Client: The target is an Imm21 family immunity protein from Psychrobacter, possibly just one domain: MTWSQPIGEIFVIEDQKYLNKWLGTEGSQFDEADSDYDKSCEITEYIDKISVNNRPILILGDEPMQMIIKECENEHYLIRWSYASVDFYVEDHIQNIALSNQLENQIQPSVEVLFQSNDIVVHNASITGSSDMNTFKIKLNKPNVIVTTYKYEPDEETLMICHRFSCK

The starting minibinder is: MRDVVEIQRPGLDPENFEDPIQKKVIEQLSELFPDILEGADRVVFEKDEDNMLFVYVYDENGNEQLFRYKLK

Computed backbone of the complex, before any changes:
């Protein structure tokens, strides 16, 4: 498993076919004076949905956090490192998150997204999609997903923010 | 300095970290990100009053990676 640091603090999730439409700091696909990156910076929650020409785009906001993607039982878990313990290996937590039932720790309303296809990509908000060499591809079972966001707090020294993608 | 410690090259060898907590952090980060110290110019450890340890890793171009650890 490989952790990733977002360039410019924010990850963006959208249909892979539209990756090259993302202009980062160089322009705006929203017909606004502020760049695509600036628009993504307006998000204050851990995750929010925005729309461009009827295409849904998810923004992973809040603070810069390393992220890893875990696939388990046809669901995808986007796990973000808020803080960890020096005495417990972070990778052991990743295995526990996918095996736990943590729905009672939900910290914001679920987001329903109907993507254009099953092929979605996670990429960096601050650079153009065409130049981003650090993208993560996700193959969904179905394009309609419910994204549930919750905290994983196994002890007082550990906080992970998890976004669970469940197909409808 | 109890609140902020900066370590620069050539002291960025994992075996040269003397503080036990710094050693544990560097060992974990090196395993998760195998090239993290090789690419780094300096590492800054900052502890706040809530026992949160901020670990900043900078490359020679000033690009920053931040990791957070909570201490007991």
């Amino acid at each position: 498993m490989t952790w990733s640091q977002p360039i410019g603090e924010i990850f963006v999730i959208e249909d892979q076919k539209y990756l090259n439409k993302w202009l980062g700091t160089e322009g705006s696909q929203f017909d606004e004076a502020d760049s695509d990156y600036d628009k993504s910076c307006e998000i204050t929650e851990y995750i929010d949905k925005i729309s461009v020409n009827n295409r849904p785009i998810l923004i992973l906001g809040d603070e810069p956090m390393q992220m890893i993607i875990k696939e388990c039982e046809n669901e995808h878990y986007l796990i973000r490192w808020s803080y960890a313990s020096v005495d417990f290996y972070v990778e052991d937590h990743i295995q526990n998150i996918a095996l736990s039932n943590q729905l009672e720790n939900q910290i914001q309303p679920s987001v329903e997204v109907l993507f254009q296809s099953n092929d979605i990509v996670v990429h960096n908000a601050s650079i153009t999609g065409s130049s981003d060499m650090n993208t993560f591809k996700i193959k969904l079972n179905k394009p309609n997903v419910i994204v549930t966001t919750y905290k994983y707090e196994p002890d007082e020294e550990t906080l992970m923010i998890c976004h669970r993608f469940s197909c409808k | 300095m109890r609140d902020v410690v900066e370590i620069q090259r050539p002291g960025l060898d994992p075996e040269n970290f003397e503080d036990p907590i710094q050693k544990k952090v560097i060992e974990q980060l090196s395993e998760l990100f195998p090239d993290i110290l090789e690419g780094a110019d300096r590492v800054v450890f900052e502890k706040d009053e809530d026992n949160m340890l901020f670990v900043y890793v900078y490359d020679e171009n000033g690009n920053e990676q931040l990791f957070r650890y909570k201490l007991k």

Consultant: Every structure and binding outcome here is computed, not measured.

Client: Before I order binder mutations Gln28 to Met, Phe67 to His, Arg68 to Val and Lys70 to Ile, do they hurt binding? Gln28 touches target Tyr89, while the other three line the target's Trp81 to Ala84 strand.

Consultant: Yes, predicted binding suffers badly. The binder shifts, losing Arg68's salt bridge to target Glu63 and both backbone hydrogen bonds to target Ala84. Disrupted strand pairing probably outweighs Met28's wider packing.

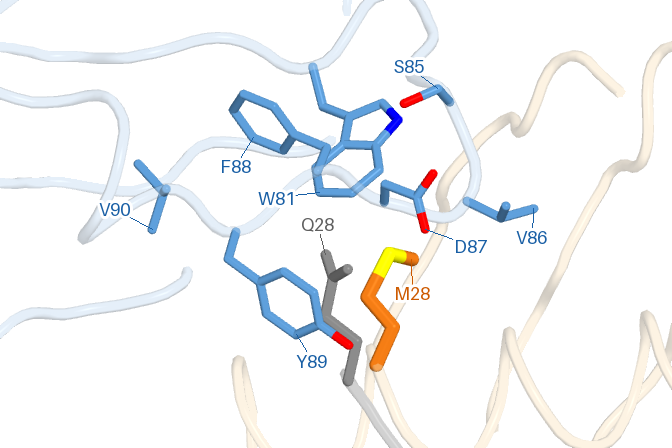
Gln28 to Met near target Trp81 and Tyr89, with the old side chain gray, the new orange and target residues blue. Here and below, any dashes link polar atoms that lie close in one sampled model; the text counts only contacts that most of the models share.

Client: Should I prioritize Gln28 to Trp, Glu64 to Leu, Tyr69 to Val and Lys70 to Tyr? Glu64 grazes target Gln5, and Tyr69 rests against target Trp81 and Ala84 through Val86.

Consultant: No particular reason; predicted binding is about unchanged. Trp28 spreads across target Trp81 and Ala84 through Tyr89, and Tyr70 keeps the strand pairing, but Val69 hardly reaches the target. Gains and losses may cancel.

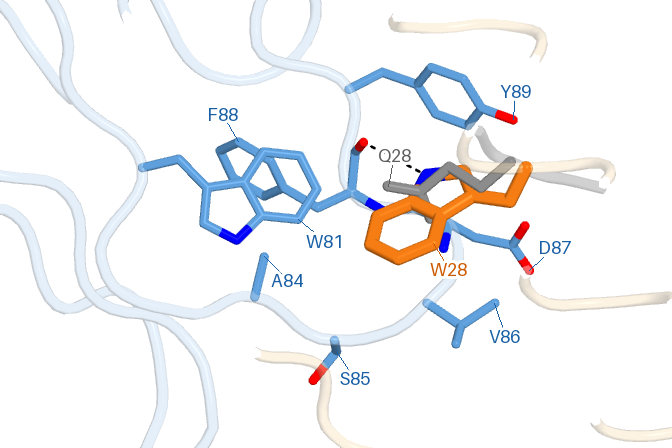
Gln28 to Trp beside target Trp81 and Ala84 through Tyr89.

Client: Do Glu31 to Ala and Phe67 to His reduce affinity? Glu31 leans on target Tyr89, Phe67 on target Gln66 and Trp81.

Consultant: Yes, predicted affinity decreases. Ala31 loses contact and His67 keeps only Gln66. Both target aromatics lose a partner, so either mutation could be responsible.

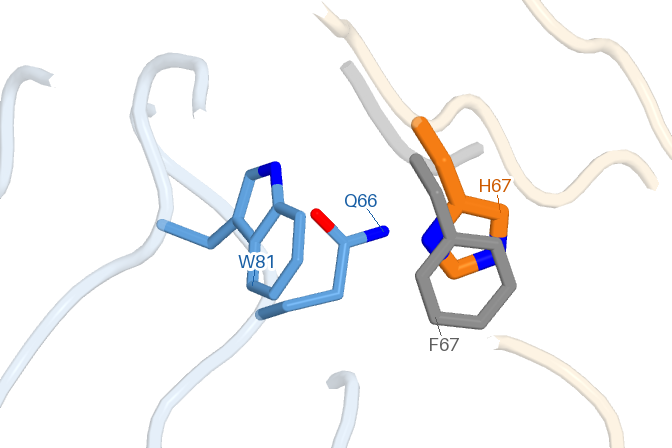
Phe67 to His beside target Gln66 and Trp81.

Client: Verdict on Phe33 to Val, Phe67 to His, Tyr69 to Asp and Leu71 to Met? Phe33 touches target Trp3, and Leu71 brushes target Val86 and Glu157.

Consultant: Strongly detrimental in the prediction, with no reliable binding arrangement. Replacing three interface aromatics, one with a charged residue, plausibly removes too much hydrophobic surface.

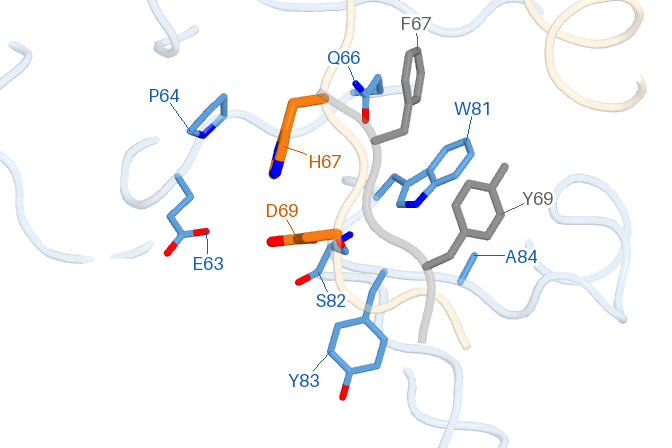
Tyr69 to Asp and Phe67 to His, overlaid on the earlier pose near target Gln66, Trp81 and Ala84.

Client: Tighter or looser after Gln28 to Asn and Glu31 to Tyr? Both helix residues contact target Tyr89.

Consultant: Neither, really, as modelled. Asn28 hydrogen-bonds to the backbone of target Val86 and Phe88, and Tyr31 stays on Tyr89, without evident net benefit.

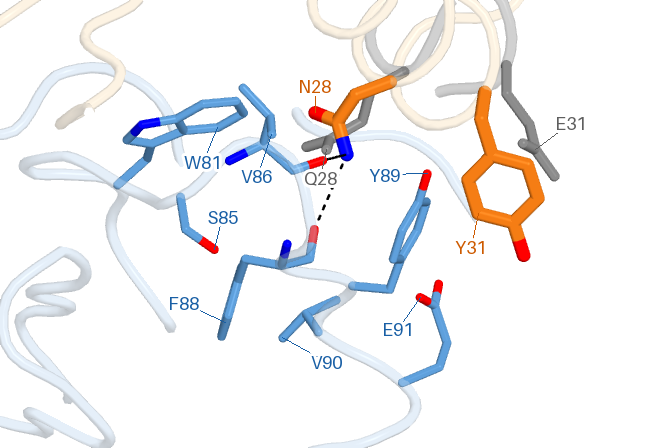
Gln28 to Asn and Glu31 to Tyr near target Val86, Phe88 and Tyr89.

Client: Before I order Tyr69 to Val and Leu71 to Arg, do they hurt? Tyr69 covers target Trp81 and Val86; Leu71 is peripheral.

Consultant: Yes, predicted binding suffers. Val69 retains only Val86, Arg71 merely skims target Glu157, and binder Lys24 loses its salt bridge to target Asp87. Valine's earlier tolerance may have depended on accompanying mutations such as Trp28.

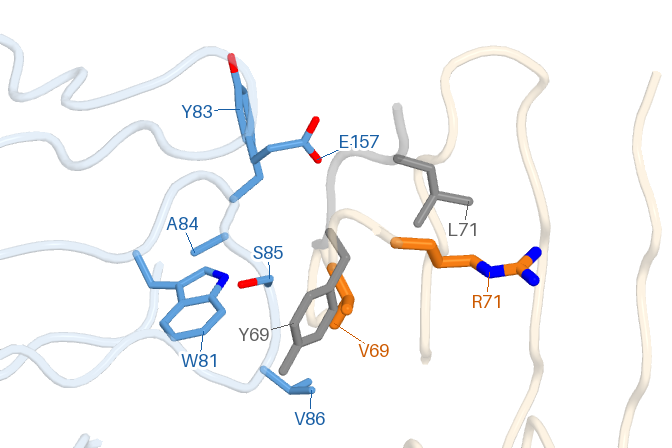
Tyr69 to Val and Leu71 to Arg near target Trp81, Val86 and Glu157.

Client: Should I prioritize Gln28 to Asn and Phe33 to Met? They touch target Tyr89 and Trp3, respectively.

Consultant: Yes; predicted binding rises, and this replaces the starting design as the current lead. Asn28 bonds to the target's Val86 and Phe88 backbone while touching Val86 and Tyr89. Met33 keeps Trp3, which binder Leu32 and Phe67 now also reach. A short amide and flexible methionine may seat the helix better together.

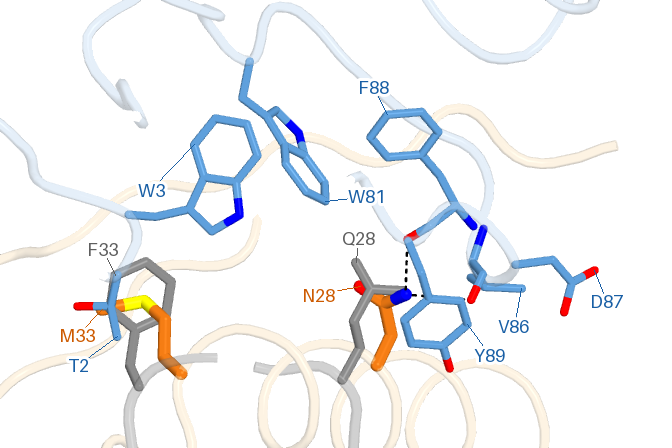
Gln28 to Asn and Phe33 to Met near target Trp3, Val86 and Phe88.

Client: Do Lys24 to Arg, Met52 to Ile, Gln65 to Lys and Arg68 to Gln reduce affinity? Their target partners include Asp87, Tyr83, Gln66 and Ser82, in that order.

Consultant: No, predicted affinity seems steady. Arg24 keeps the salt bridge and Ile52 keeps Tyr83, while Lys65 loses a hydrogen bond. Gln68 gives up Ser82 but preserves the backbone pairing, suggesting arginine is dispensable there.

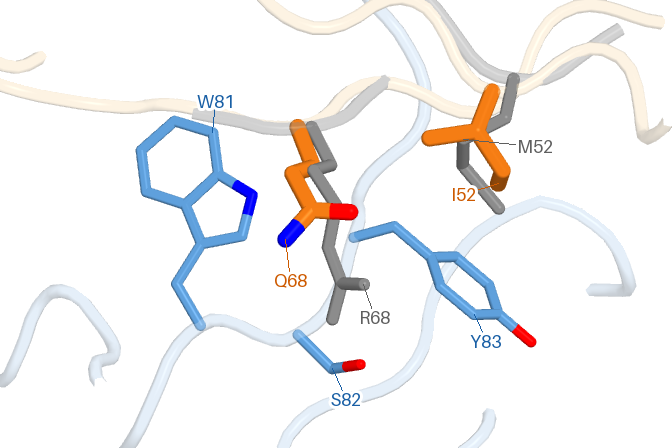
Arg68 to Gln and Met52 to Ile beside target Trp81, Ser82 and Tyr83.

Client: Verdict on Lys23 to Arg, Asn28 to Gln, Ile36 to Leu and Leu66 to Val? Lys23 and Ile36 lack steady contacts, Asn28 grips the target loop, and Leu66's backbone bonds to target Gln5.

Consultant: Neutral, by prediction. Gln28 still bonds to target Phe88, Val66 keeps the backbone bond, and the others stay off the interface. Either amide seems workable at 28.

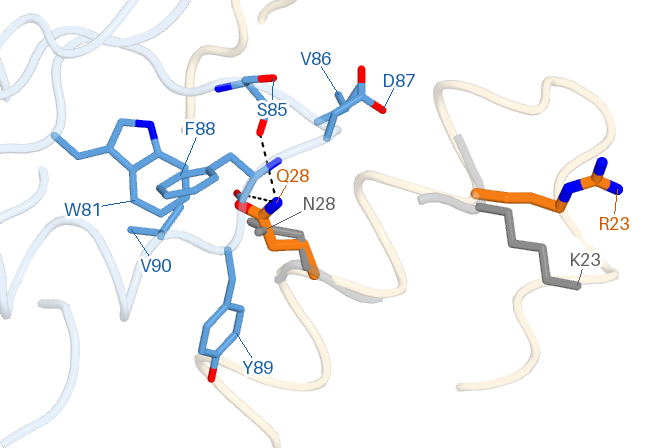
Asn28 to Gln and Lys23 to Arg, with target Ser85 through Val90.

Client: Tighter or looser after Leu32 to Trp, Gln65 to Asn, Phe67 to Tyr and Lys70 to Arg? Leu32 sits against target Trp3, Trp81 and Tyr89; the others contact target Gln66, Trp81 and Glu157, respectively.

Consultant: Looser, in the model. Trp32 reaches target Val90 and Glu91 but leaves Trp81, Asn65 loses its hydrogen bond, and Tyr67 loses Trp3. Arg70 keeps lysine's contacts. Tryptophan may be too bulky here, though it isn't isolated.

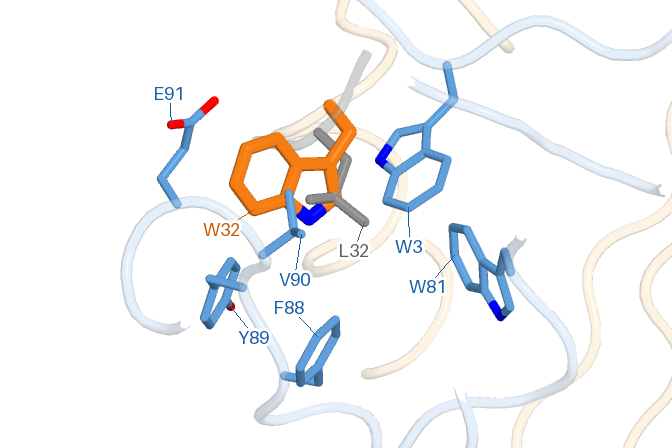
Leu32 to Trp among target Trp3, Trp81 and Tyr89.

Client: Before I order Leu32 to Asn and Tyr69 to Phe, do they hurt? Both currently touch target Trp81.

Consultant: No, they're predicted to be essentially neutral. Asn32 trades target Trp3 for hydrogen bonds to the Phe88 and Val90 backbone, perhaps an even exchange. Phe69 holds Trp81 and Val86 without a hydroxyl.

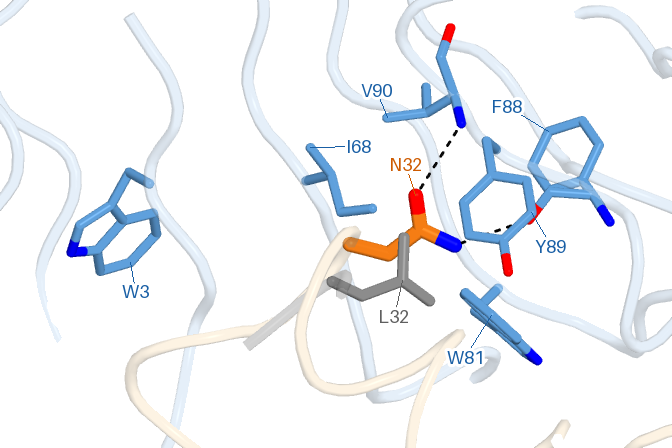
Leu32 to Asn near target Trp81, Phe88 and Val90.

Client: Should I prioritize Glu27 to Lys, Leu32 to Met, Leu66 to Lys and Arg68 to Ile? Glu27 has no steady partner, Leu32 meets three target aromatics, and Leu66 and Arg68 bond to target Gln5 and Ser82, respectively.

Consultant: Yes; predicted binding rises, and all four enter the current lead. Met32 adds target Phe88 and Val90, Lys27 grazes Tyr89, and Lys66 keeps its backbone bond. Ile68 drops Ser82 but retains Tyr83 and the pairing. Methionine's flexibility and isoleucine's strand preference may help, though credit can't be divided.

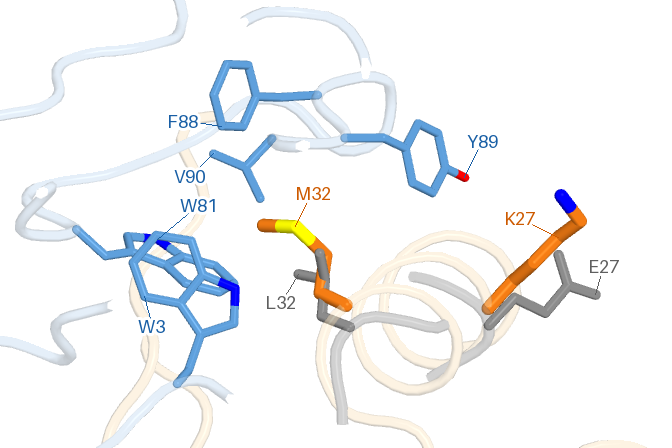
Leu32 to Met and Glu27 to Lys near target Trp3, Trp81, Phe88 and Tyr89.

Client: Do Glu31 to Tyr and Phe67 to Ile reduce affinity? Glu31 contacts target Tyr89, Phe67 target Gln66 and Trp81.

Consultant: Yes, predicted affinity drops sharply, and no trustworthy complex emerges. Losing the ring beside Trp81 could matter, as could Tyr31 in this background.

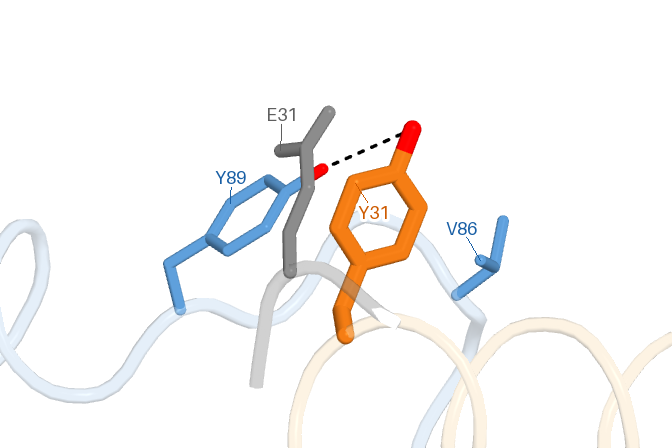
Glu31 to Tyr, with target Val86 and Tyr89.

Client: Verdict on Val25 to Phe, Asn28 to Gln, Lys66 to Leu and Ile68 to Leu? Val25 grazes target Val86, Asn28 bonds to its backbone, and the others hold target Gln5 and Ala84.

Consultant: Strongly detrimental, as computed. Phe25 meets Val86 and those bonds survive, although binder Met32 loses target Trp3. The contacts don't explain so large a fall.

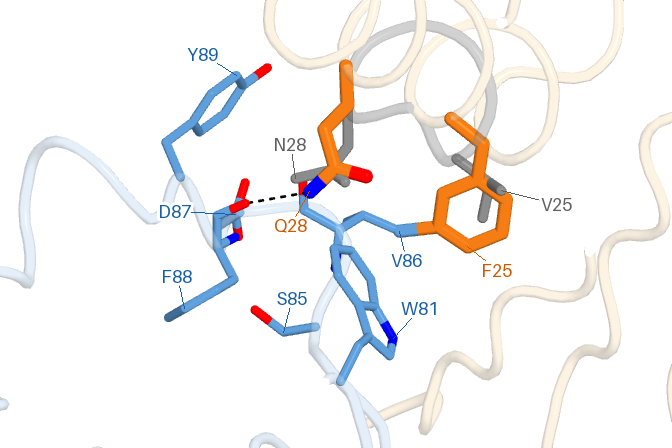
Asn28 to Gln and Val25 to Phe beside target Ser85 through Tyr89.

Client: Tighter or looser after Val5 to Thr and Glu31 to Tyr? Val5 has no steady target contact; Glu31 touches target Tyr89.

Consultant: Much looser by prediction, without a dependable docking position. Tyr31, tolerated earlier, may suit the current lead poorly, or Thr5 may unsettle the binder's fold.

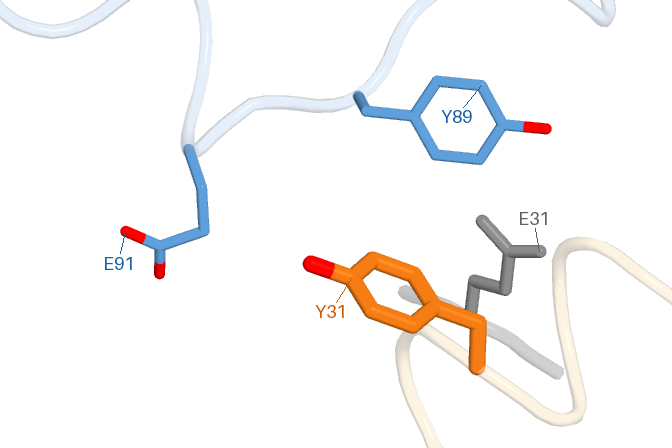
Glu31 to Tyr, overlaid on the earlier pose beside target Tyr89 and Glu91.

Client: Before I order Asn28 to Tyr and Ile68 to Tyr, do they hurt? Asn28 bonds to target Val86 and Phe88; Ile68 lies on target Tyr83.

Consultant: Yes, predicted binding suffers. Tyr68 preserves isoleucine's contacts, but Tyr28 swaps its loop bonds for one to target Trp3. Binder Met32 loses target Trp3 and Trp81, possibly crowded out by that ring.

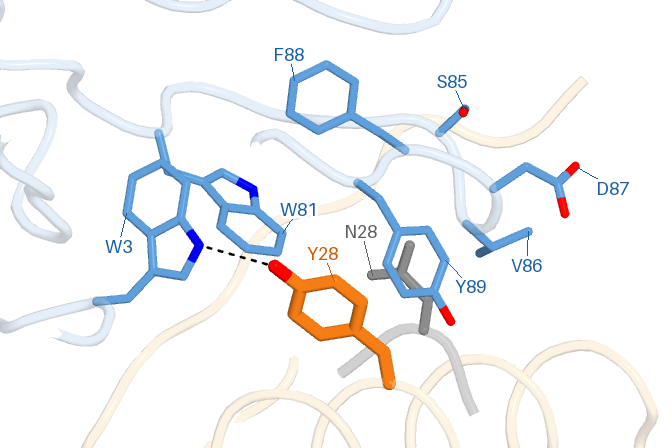
Asn28 to Tyr near target Trp3, Trp81 and Tyr89.

Client: Should I prioritize Glu31 to Tyr, Met33 to Phe, Ile68 to Arg and Tyr69 to Phe? They lie by target Tyr89, Trp3, Tyr83 and Trp81, respectively.

Consultant: No, deprioritize them; predicted binding falls steeply. Arg68 forms a salt bridge with target Glu63 and Phe33 packs more widely, but the binder loses hydrogen bonds to target Gln5 and Glu156. Tyr31 again accompanies a large loss, though the contacts give no clear cause.

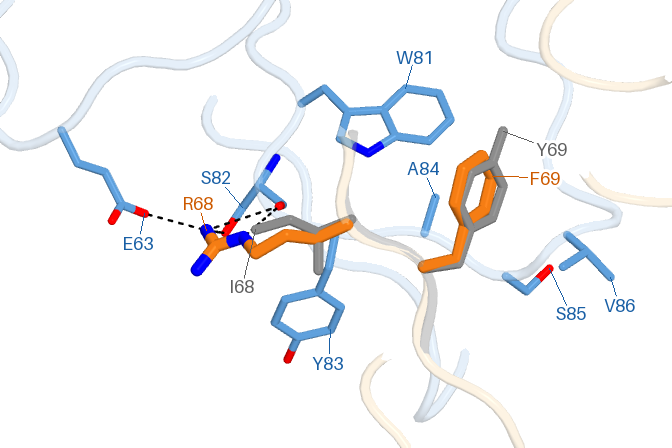
Ile68 to Arg and Tyr69 to Phe near target Glu63, Trp81 and Tyr83.

Client: Do Glu31 to Leu, Phe67 to Ile, Tyr69 to Met and Leu71 to Tyr reduce affinity? Glu31 touches target Tyr89, Phe67 and Tyr69 flank target Trp81, and Leu71 skims target Val86.

Consultant: Yes, predicted affinity decreases greatly. Leu31 loses contact, Ile67 loses target Gln66, and Met69 loses target Ser85. Tyr71 gains packing on Val86, apparently too little to offset two missing rings and poorer helix contact.

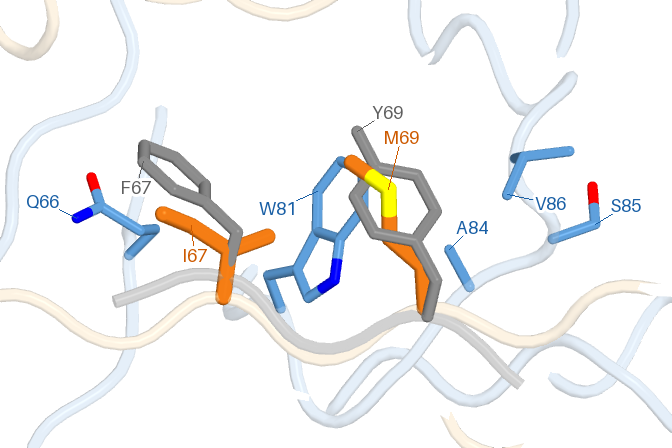
Tyr69 to Met and Phe67 to Ile near target Gln66, Trp81 and Val86.

Client: Which design is best overall?

Consultant: The round twelve lead, carrying Lys27, Asn28, Met32, Met33, Lys66 and Ile68. It has a confidently modelled interface and better predicted binding than the start: MRDVVEIQRPGLDPENFEDPIQKKVIKNLSEMMPDILEGADRVVFEKDEDNMLFVYVYDENGNEQKFIYKLK

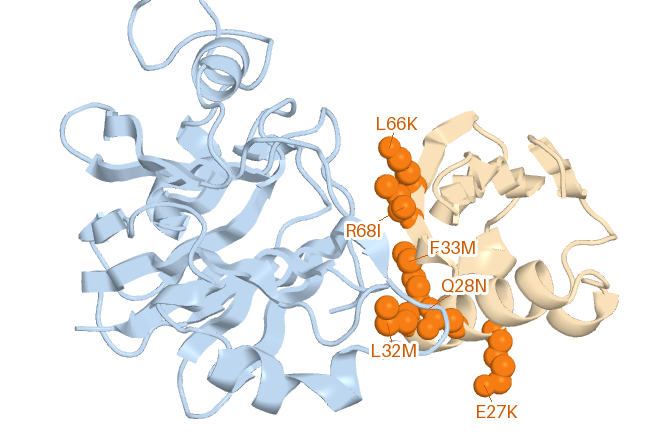
The final complex, target pale blue and binder pale orange, with mutated side chains as orange spheres.

Client: What does this target want from a binder?

Consultant: The predictions favor a strand whose positions 68 and 70 pair through their backbone with target Ala84 and cover Tyr83, with Ile and Lys there in the best design. Beside target Trp81, they favor Phe67 and an aromatic at 69. On the helix, they favor a small amide at 28 for the target's Val86 and Phe88 backbone, Glu31 against Tyr89, and flexible Met32 among Trp3, Trp81 and Tyr89.

They argue against replacing Phe67, which always accompanies a loss, and against disrupting the strand pairing or adding bulky rings at 25, 28, 31 or 32 in the improved designs. Since mutations come in groups, these individual preferences remain inferences.